Scientist: The target is a histidine phosphatase family protein from a Flavobacteriales bacterium: MRTLYIVRHAKSSWADVGMRDFDRPLNERGLHDAPKMARLFSARNEAVDLLVSSPANRAISTARFFAGELGNAAVQEEQGIYLADVRTLMSIIGKLPDTANHVMIFGHNPGLSELVEHLADGRLGDLPTCAIVRIDLQVESWQEVVTGTGTMAWWDTPKKD

The starting design is a 63-residue minibinder: QFDDEVDEDDVQEWLAVVIKLYDRIVALAESGSGSEEVLEEAIAEFFRRLSTLIRKMVKFLSQ

Structure prediction before any mutation:
């Protein structure tokens, strides 16, 4: 069995209208939510063997808060996750190293929301910023991951009351 | 089930996806050749995403 954690980046800034989308940083709320959600995740005492992120500023910045809380020194950057569609995300997942049983990926909508629906039987709607979804995959290898192989174990968001 | 509110990140990410698809269509068209089915698929996907972007923009402005 393999575990995939799907995380949408925390809230980003629109303050600089001339800035490229790739470069947009976390805003004040994102800087509050990302460490909060990382601490809540860490408190679950669940394993994470590998963190993989879109290199976009808002995604890698979110991932670094999680890496810090989990004691991971590095986040692997994967350019293909930036604004990826489901087909691209599935290809990336299929190439994950089989030495990593518990992988956390950081990316963007709509691709991440559609990926959750693609892998699992639950319909959650569009992931809000900094949502975390755990999917348990009944596979022996990442290359075996296909539509419907996942079960949604849990999810969390910054505004879950 | 997640909250169905739309924020600035939703609008911007959908816009960035639509722009990425537009740039792909232009690149496919400029390369020319026997990629007609690929070009047609890219155009169809662009309009599907554009339609969703418009709905999200309307919802964002109406909240």
């Amino acid at each position: 069995m393999r575990t995939l954690y799907i995380v949408r980046h925390a809230k980003s800034s629109w303050a600089d209208v001339g800035m490229r989308d790739f470069d947009r940083p976390l805003n004040e709320r994102g800087l509050h939510d990302a460490p909060k959600m990382a601490r809540l995740f860490s408190a679950r005492n669940e394993a994470v063997d590998l963190l993989v992120s879109s290199p976009a500023n808002r995604a890698i910045s979110t991932a670094r808060f999680f890496a810090g809380e989990l004691g991971n020194a590095a986040v692997q950057e994967e350019q293909g996750i930036y604004l990826a569609d489901v087909r691209t995300l599935m290809s990336i997942i299929g190439k994950l190293p089989d030495t990593a049983n518990h992988v956390m990926i950081f990316g963007h909508n709509p691709g991440l929301s559609e990926l959750v629906e693609h892998l699992a039987d639950g319909r959650l709607g569009d992931l809000p910023t900094c949502a975390i979804v755990r999917i348990d995959l009944q596979v022996e290898s990442w290359q075996e991951v296909v539509t419907g192989t996942g079960t949604m174990a849990w999810w969390d968001t910054p505004k879950k009351d | 089930q997640f909250d169905d509110e739309v924020d600035e990140d939703d609008v911007q990410e959908w816009l960035a996806v639509v722009i990425k698809l537009y740039d792909r269509i232009v690149a496919l068209a400029e390369s020319g050749s026997g990629s007609e089915e690929v070009l047609e698929e890219a155009i169809a996907e662009f309009f599907r995403r554009l339609s969703t972007l418009i709905r999200k923009m309307v919802k964002f402005l109406s909240q």

How does it sit?

Colleague: Its first helix carries Asp9, Asp10 and Glu13 into a basic pocket formed by target Arg8, His9, Arg24, Arg58 and His108. Binder Phe2 lies against the target's Leu124 to Pro128 loop, and the second helix adds salt bridges. All structures and binding changes here are computed predictions, not laboratory measurements.

Scientist: What about changing binder aspartate 10 to histidine? The aspartate pairs with target Arg8.

Colleague: That is predicted to destabilize the complex severely. The mutant has no reliable pose, which suggests the charge pair helps anchor the helix.

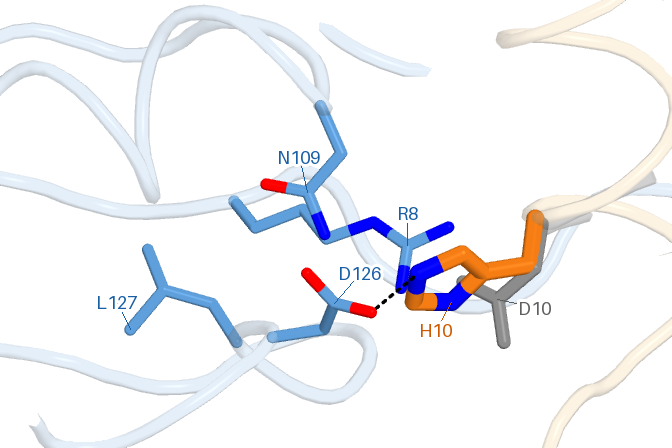
Aspartate 10 to histidine, with the old side chain gray, the new one orange, and target residues including Arg8 blue. Here and below, any dashes link polar atoms that lie close in one sampled model; the description keeps to bonds found in a majority of the models.

Scientist: And binder tryptophan 14 to arginine? Its ring rests on target Pro110.

Colleague: Predicted affinity increases, making this the reference, the design that subsequent mutants build on and are compared with. Arg14 still touches Pro110 and pairs with target Asp126, although binder Glu8 loses its bridge to target Lys11. A polar residue may suit this spot better.

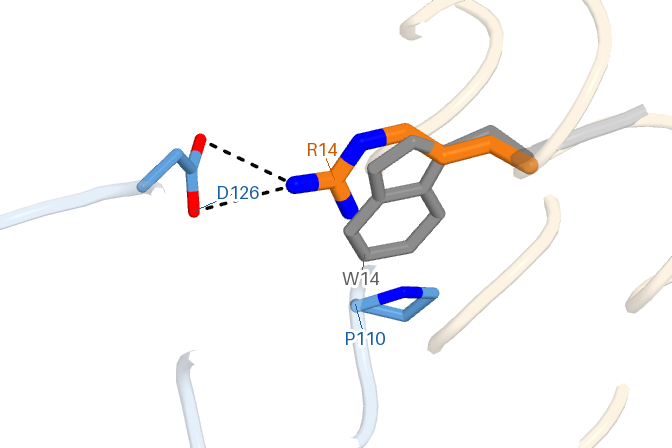
Tryptophan 14 to arginine, beside target Pro110 and Asp126.

Scientist: Binder Glu13 bridges to target Arg8 and Arg58 and hydrogen-bonds to His9, His108 and the Asn109 backbone. What does glutamate 13 to isoleucine do?

Colleague: It is predicted to be very damaging, and the binder cannot be placed with confidence. A hydrocarbon side chain probably leaves those polar partners unsatisfied.

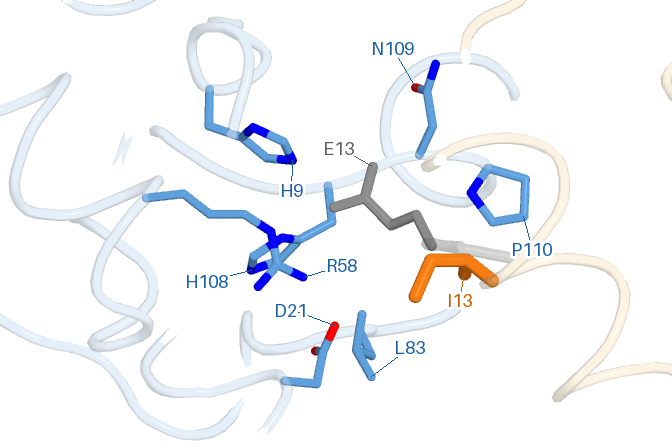
Glutamate 13 to isoleucine, among target His9, Arg58 and His108.

Scientist: Suppose glutamate 13 to aspartate comes with glutamine 12 to leucine, where the glutamine touches the target's Trp14.

Colleague: The predicted effect is positive, and both enter the reference. Leu12 lies against target Trp14 and Arg24. Asp13 gives up target His108 and Asn109 and sits near the acidic Asp21, but bridges to Arg24 as well as Arg8 and Arg58. Either packing or charge pairing could be responsible.

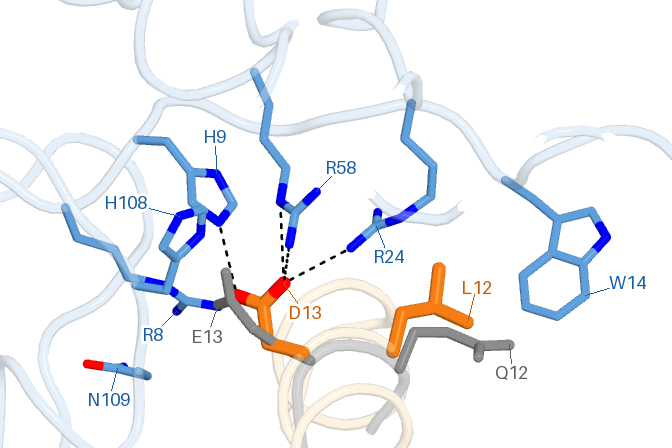
Glutamine 12 to leucine and glutamate 13 to aspartate, with target Arg8, Trp14, Arg24 and Arg58.

Scientist: In the binder's opening loop, Asp7 pairs with target Lys11. What about aspartate 7 to glutamate?

Colleague: This is predicted to stabilize the complex and joins the reference. Glu7 keeps Lys11, though binder Asp9 loses its own bridge there. It also touches target Pro128 and hydrogen-bonds to Thr129's side chain and backbone, so the extra reach probably helps.

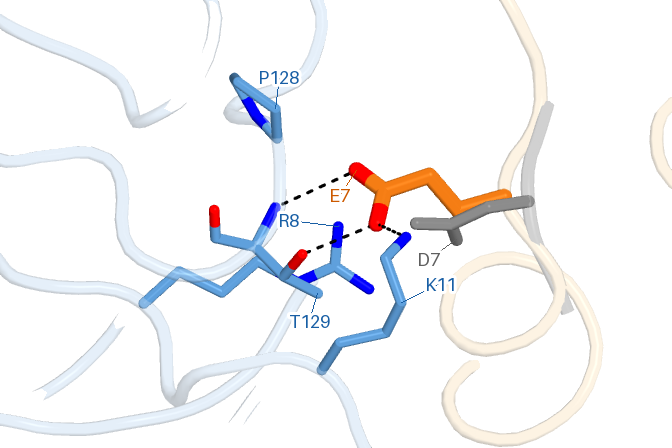
Aspartate 7 to glutamate, near target Lys11, Pro128 and Thr129.

Scientist: And glutamate 5 to glycine, in the same loop? The glutamate bridges to target Lys159.

Colleague: Predicted affinity hardly moves, so the reference stays. Gly5 makes no lasting contact, suggesting that bridge contributes little.

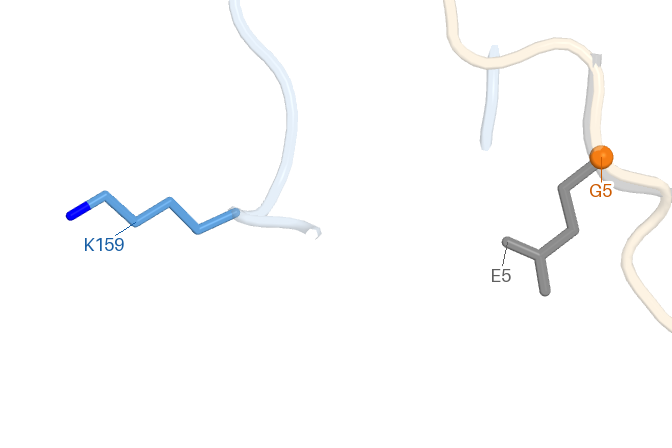
Glutamate 5 to glycine, beside target Lys159.

Scientist: Take glutamate 7 to arginine with alanine 16 to glutamate. Glu7 has the contacts just described, and Ala16, on the first helix, touches target Asp21 and Leu83.

Colleague: Together their predicted effect is negative, and neither is kept. Arg7 finds no steady partner, Glu16 brings like charge near Asp21, and binder Lys20 loses its hydrogen bond to the target's Leu83 backbone. Either change could be at fault.

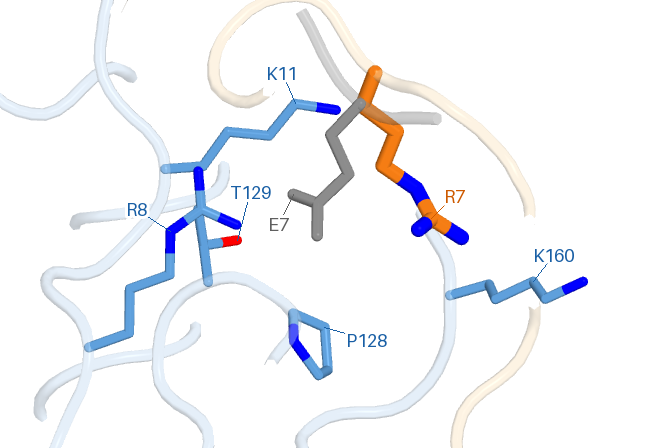
Glutamate 7 to arginine, with target Lys11, Pro128 and Thr129.

Scientist: What about alanine 16 to aspartate alone, against the same target Asp21 and Leu83?

Colleague: Predicted affinity decreases. Asp16 loses the Leu83 contact and sits beside Asp21, and binder Lys20 again loses its hydrogen bond. Repulsion between the acids is a likely cause.

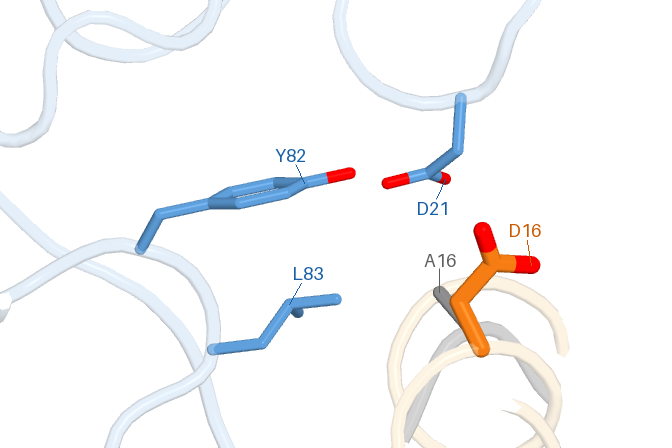
Alanine 16 to aspartate, near target Asp21, Tyr82 and Leu83.

Scientist: Binder Arg14 contacts target Pro110 and Asp126. How does arginine 14 to asparagine fare?

Colleague: It is predicted to be tolerated, without gain, so arginine stays. Asn14 only grazes Pro110 and has no salt bridge. The earlier improvement may therefore owe more to removing tryptophan than to adding charge.

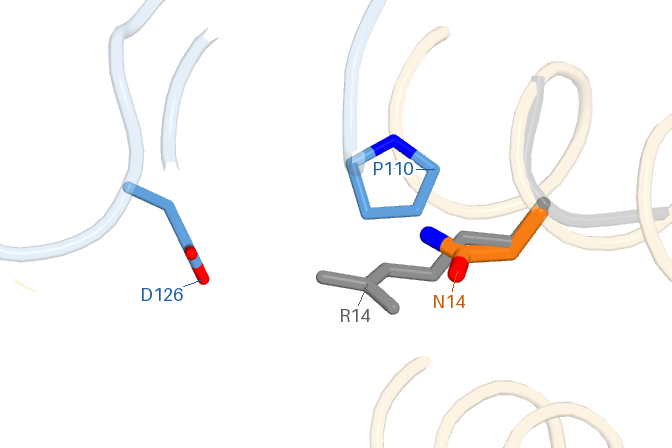
Arginine 14 to asparagine, beside target Pro110 and Asp126.

Scientist: Further along that helix, Lys20 hydrogen-bonds to the target's Leu83 backbone. What does lysine 20 to leucine do?

Colleague: The predicted effect is neutral, leaving the reference unchanged. Leu20 rests against Leu83, so nonpolar contact may make up for the hydrogen bond.

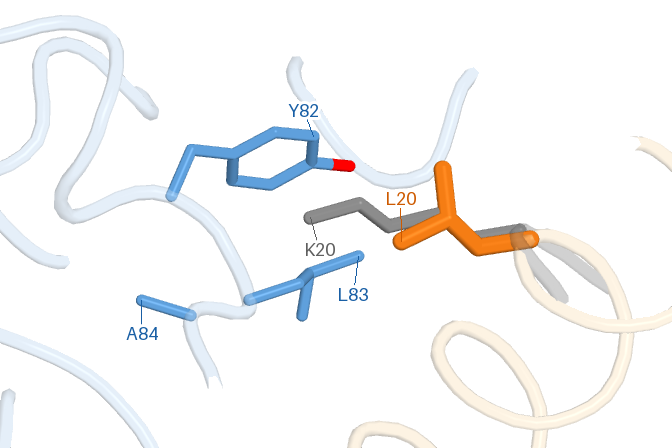
Lysine 20 to leucine, with target Tyr82, Leu83 and Ala84.

Scientist: And glutamate 8 to leucine, at the helix's start? The glutamate touches and hydrogen-bonds to target Trp14.

Colleague: Predicted affinity is about the same, and Glu8 stays. Leu8 merely brushes the ring, while binder Glu7 loses target Pro128 and binder Asp9 loses its bridge to target Arg24. The contacts don't explain why this costs so little.

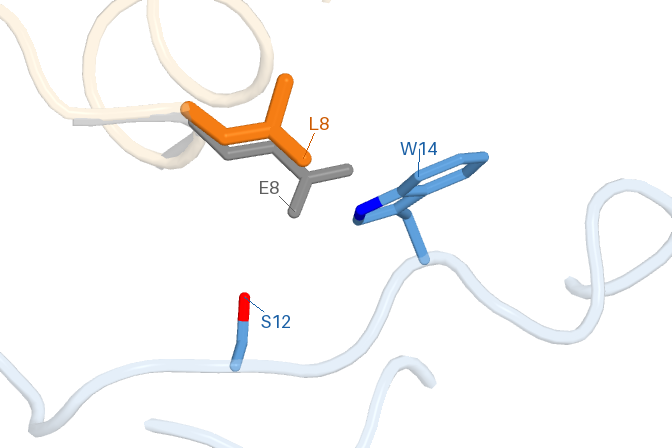
Glutamate 8 to leucine, near target Ser12 and Trp14.

Scientist: Consider phenylalanine 2 to leucine with aspartate 13 to proline. Phe2 nestles against the target's Leu124 loop, Trp155 and Thr157, while Asp13 engages the pocket's arginines.

Colleague: The pair is predicted to be highly damaging, and no dependable pose emerges. Proline removes the charge and may distort the helix, while leucine offers less surface than the ring. Their shares can't be separated.

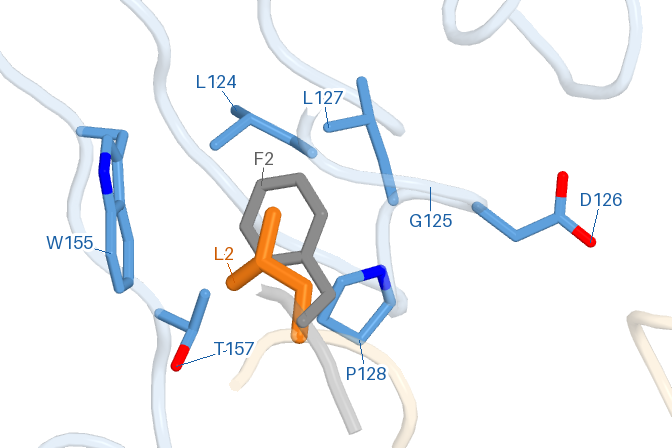
Phenylalanine 2 to leucine, with target Leu124 to Pro128, Trp155 and Thr157.

Scientist: What about valine 17 to alanine? That first-helix valine leans on target Leu83.

Colleague: It is predicted to destabilize the complex. Ala17 scarcely reaches target Leu83 or Pro110, and binder Lys20 loses its hydrogen bond. Valine's bulk probably helps seat the helix.

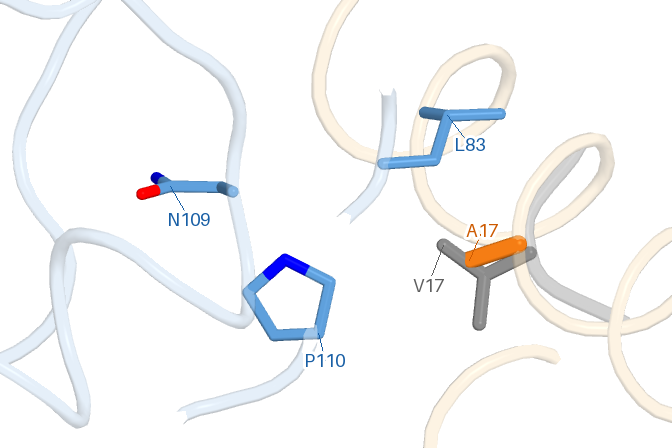
Valine 17 to alanine, among target Leu83, Asn109 and Pro110.

Scientist: And lysine 20 to isoleucine, again replacing the hydrogen-bond partner of target Leu83?

Colleague: There is little change in predicted affinity, so lysine remains. Ile20 contacts Leu83 while binder Ala16 loses touch with it. As with leucine, packing seems an adequate substitute.

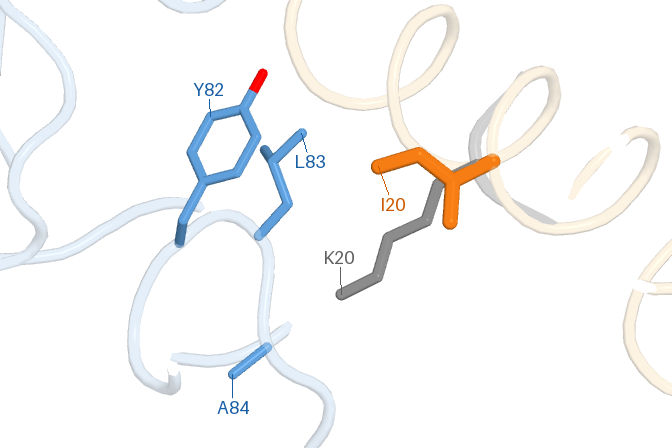
Lysine 20 to isoleucine, with target Tyr82, Leu83 and Ala84.

Scientist: How about aspartate 13 to glutamate with lysine 56 to threonine? Asp13 pairs with the target's arginines, and Lys56, on the second helix, with target Asp126.

Colleague: This mutant is predicted to be tolerated but doesn't displace the reference. Glu13 trades target Arg24 for His108 and Asn109, and Thr56 has no persistent contact. Either acid seems to fit and the Lys56 bridge looks dispensable, though opposing effects could cancel.

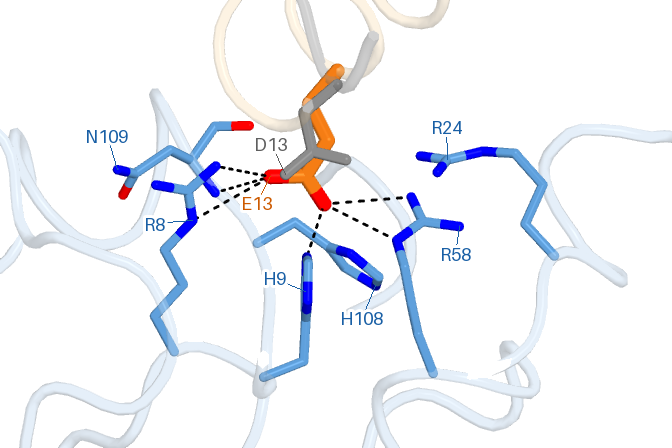
Aspartate 13 to glutamate, among target Arg8, Arg24, Arg58 and His108.

Scientist: What does glutamate 7 to tryptophan do, where the glutamate holds target Lys11, Pro128 and Thr129?

Colleague: Predicted affinity decreases sharply. Trp7 makes no stable contact, and binder Phe2 loses its hold on target Leu124 and Leu127, although binder Glu5 and Asp9 pick up Lys11. Replacing the acid with a bulky ring apparently unsettles the opening loop.

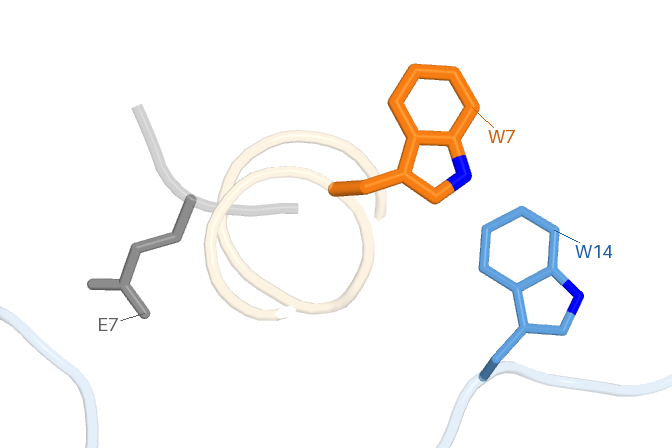
Glutamate 7 to tryptophan, with the old binder laid onto the new pose and target Trp14 drawn.

Scientist: Which design comes out best overall?

Colleague: The one carrying aspartate 7 to glutamate, glutamine 12 to leucine, glutamate 13 to aspartate and tryptophan 14 to arginine: QFDDEVEEDDVLDRLAVVIKLYDRIVALAESGSGSEEVLEEAIAEFFRRLSTLIRKMVKFLSQ

Together these are predicted to be highly advantageous over the start, and the interface is modelled with confidence.

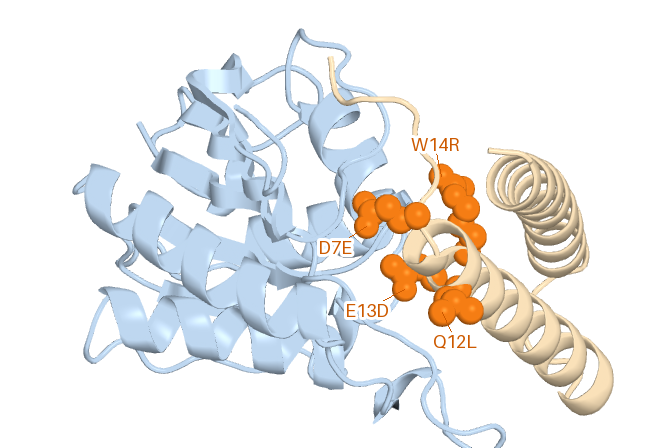
The final complex, with the target pale blue, the binder pale orange and the changed side chains as orange spheres.

Scientist: So what does this target want from a binder?

Colleague: The predictions favor acids facing its basic pocket, with aspartate at binder position 10 and either acid at 13, plus a glutamate at 7 that reaches target Thr129. Binder Asp9 and Phe2 make extensive contacts, though neither is changed alone. Around that core, they favor valine's bulk at 17, alanine over an acid at 16, a polar residue over tryptophan at 14, and possibly leucine at 12. Positions 5, 8, 20 and probably 56 are more forgiving. They argue against stripping the acids from 7, 10 or 13, shrinking Val17, or placing a new negative charge at 16, beside target Asp21.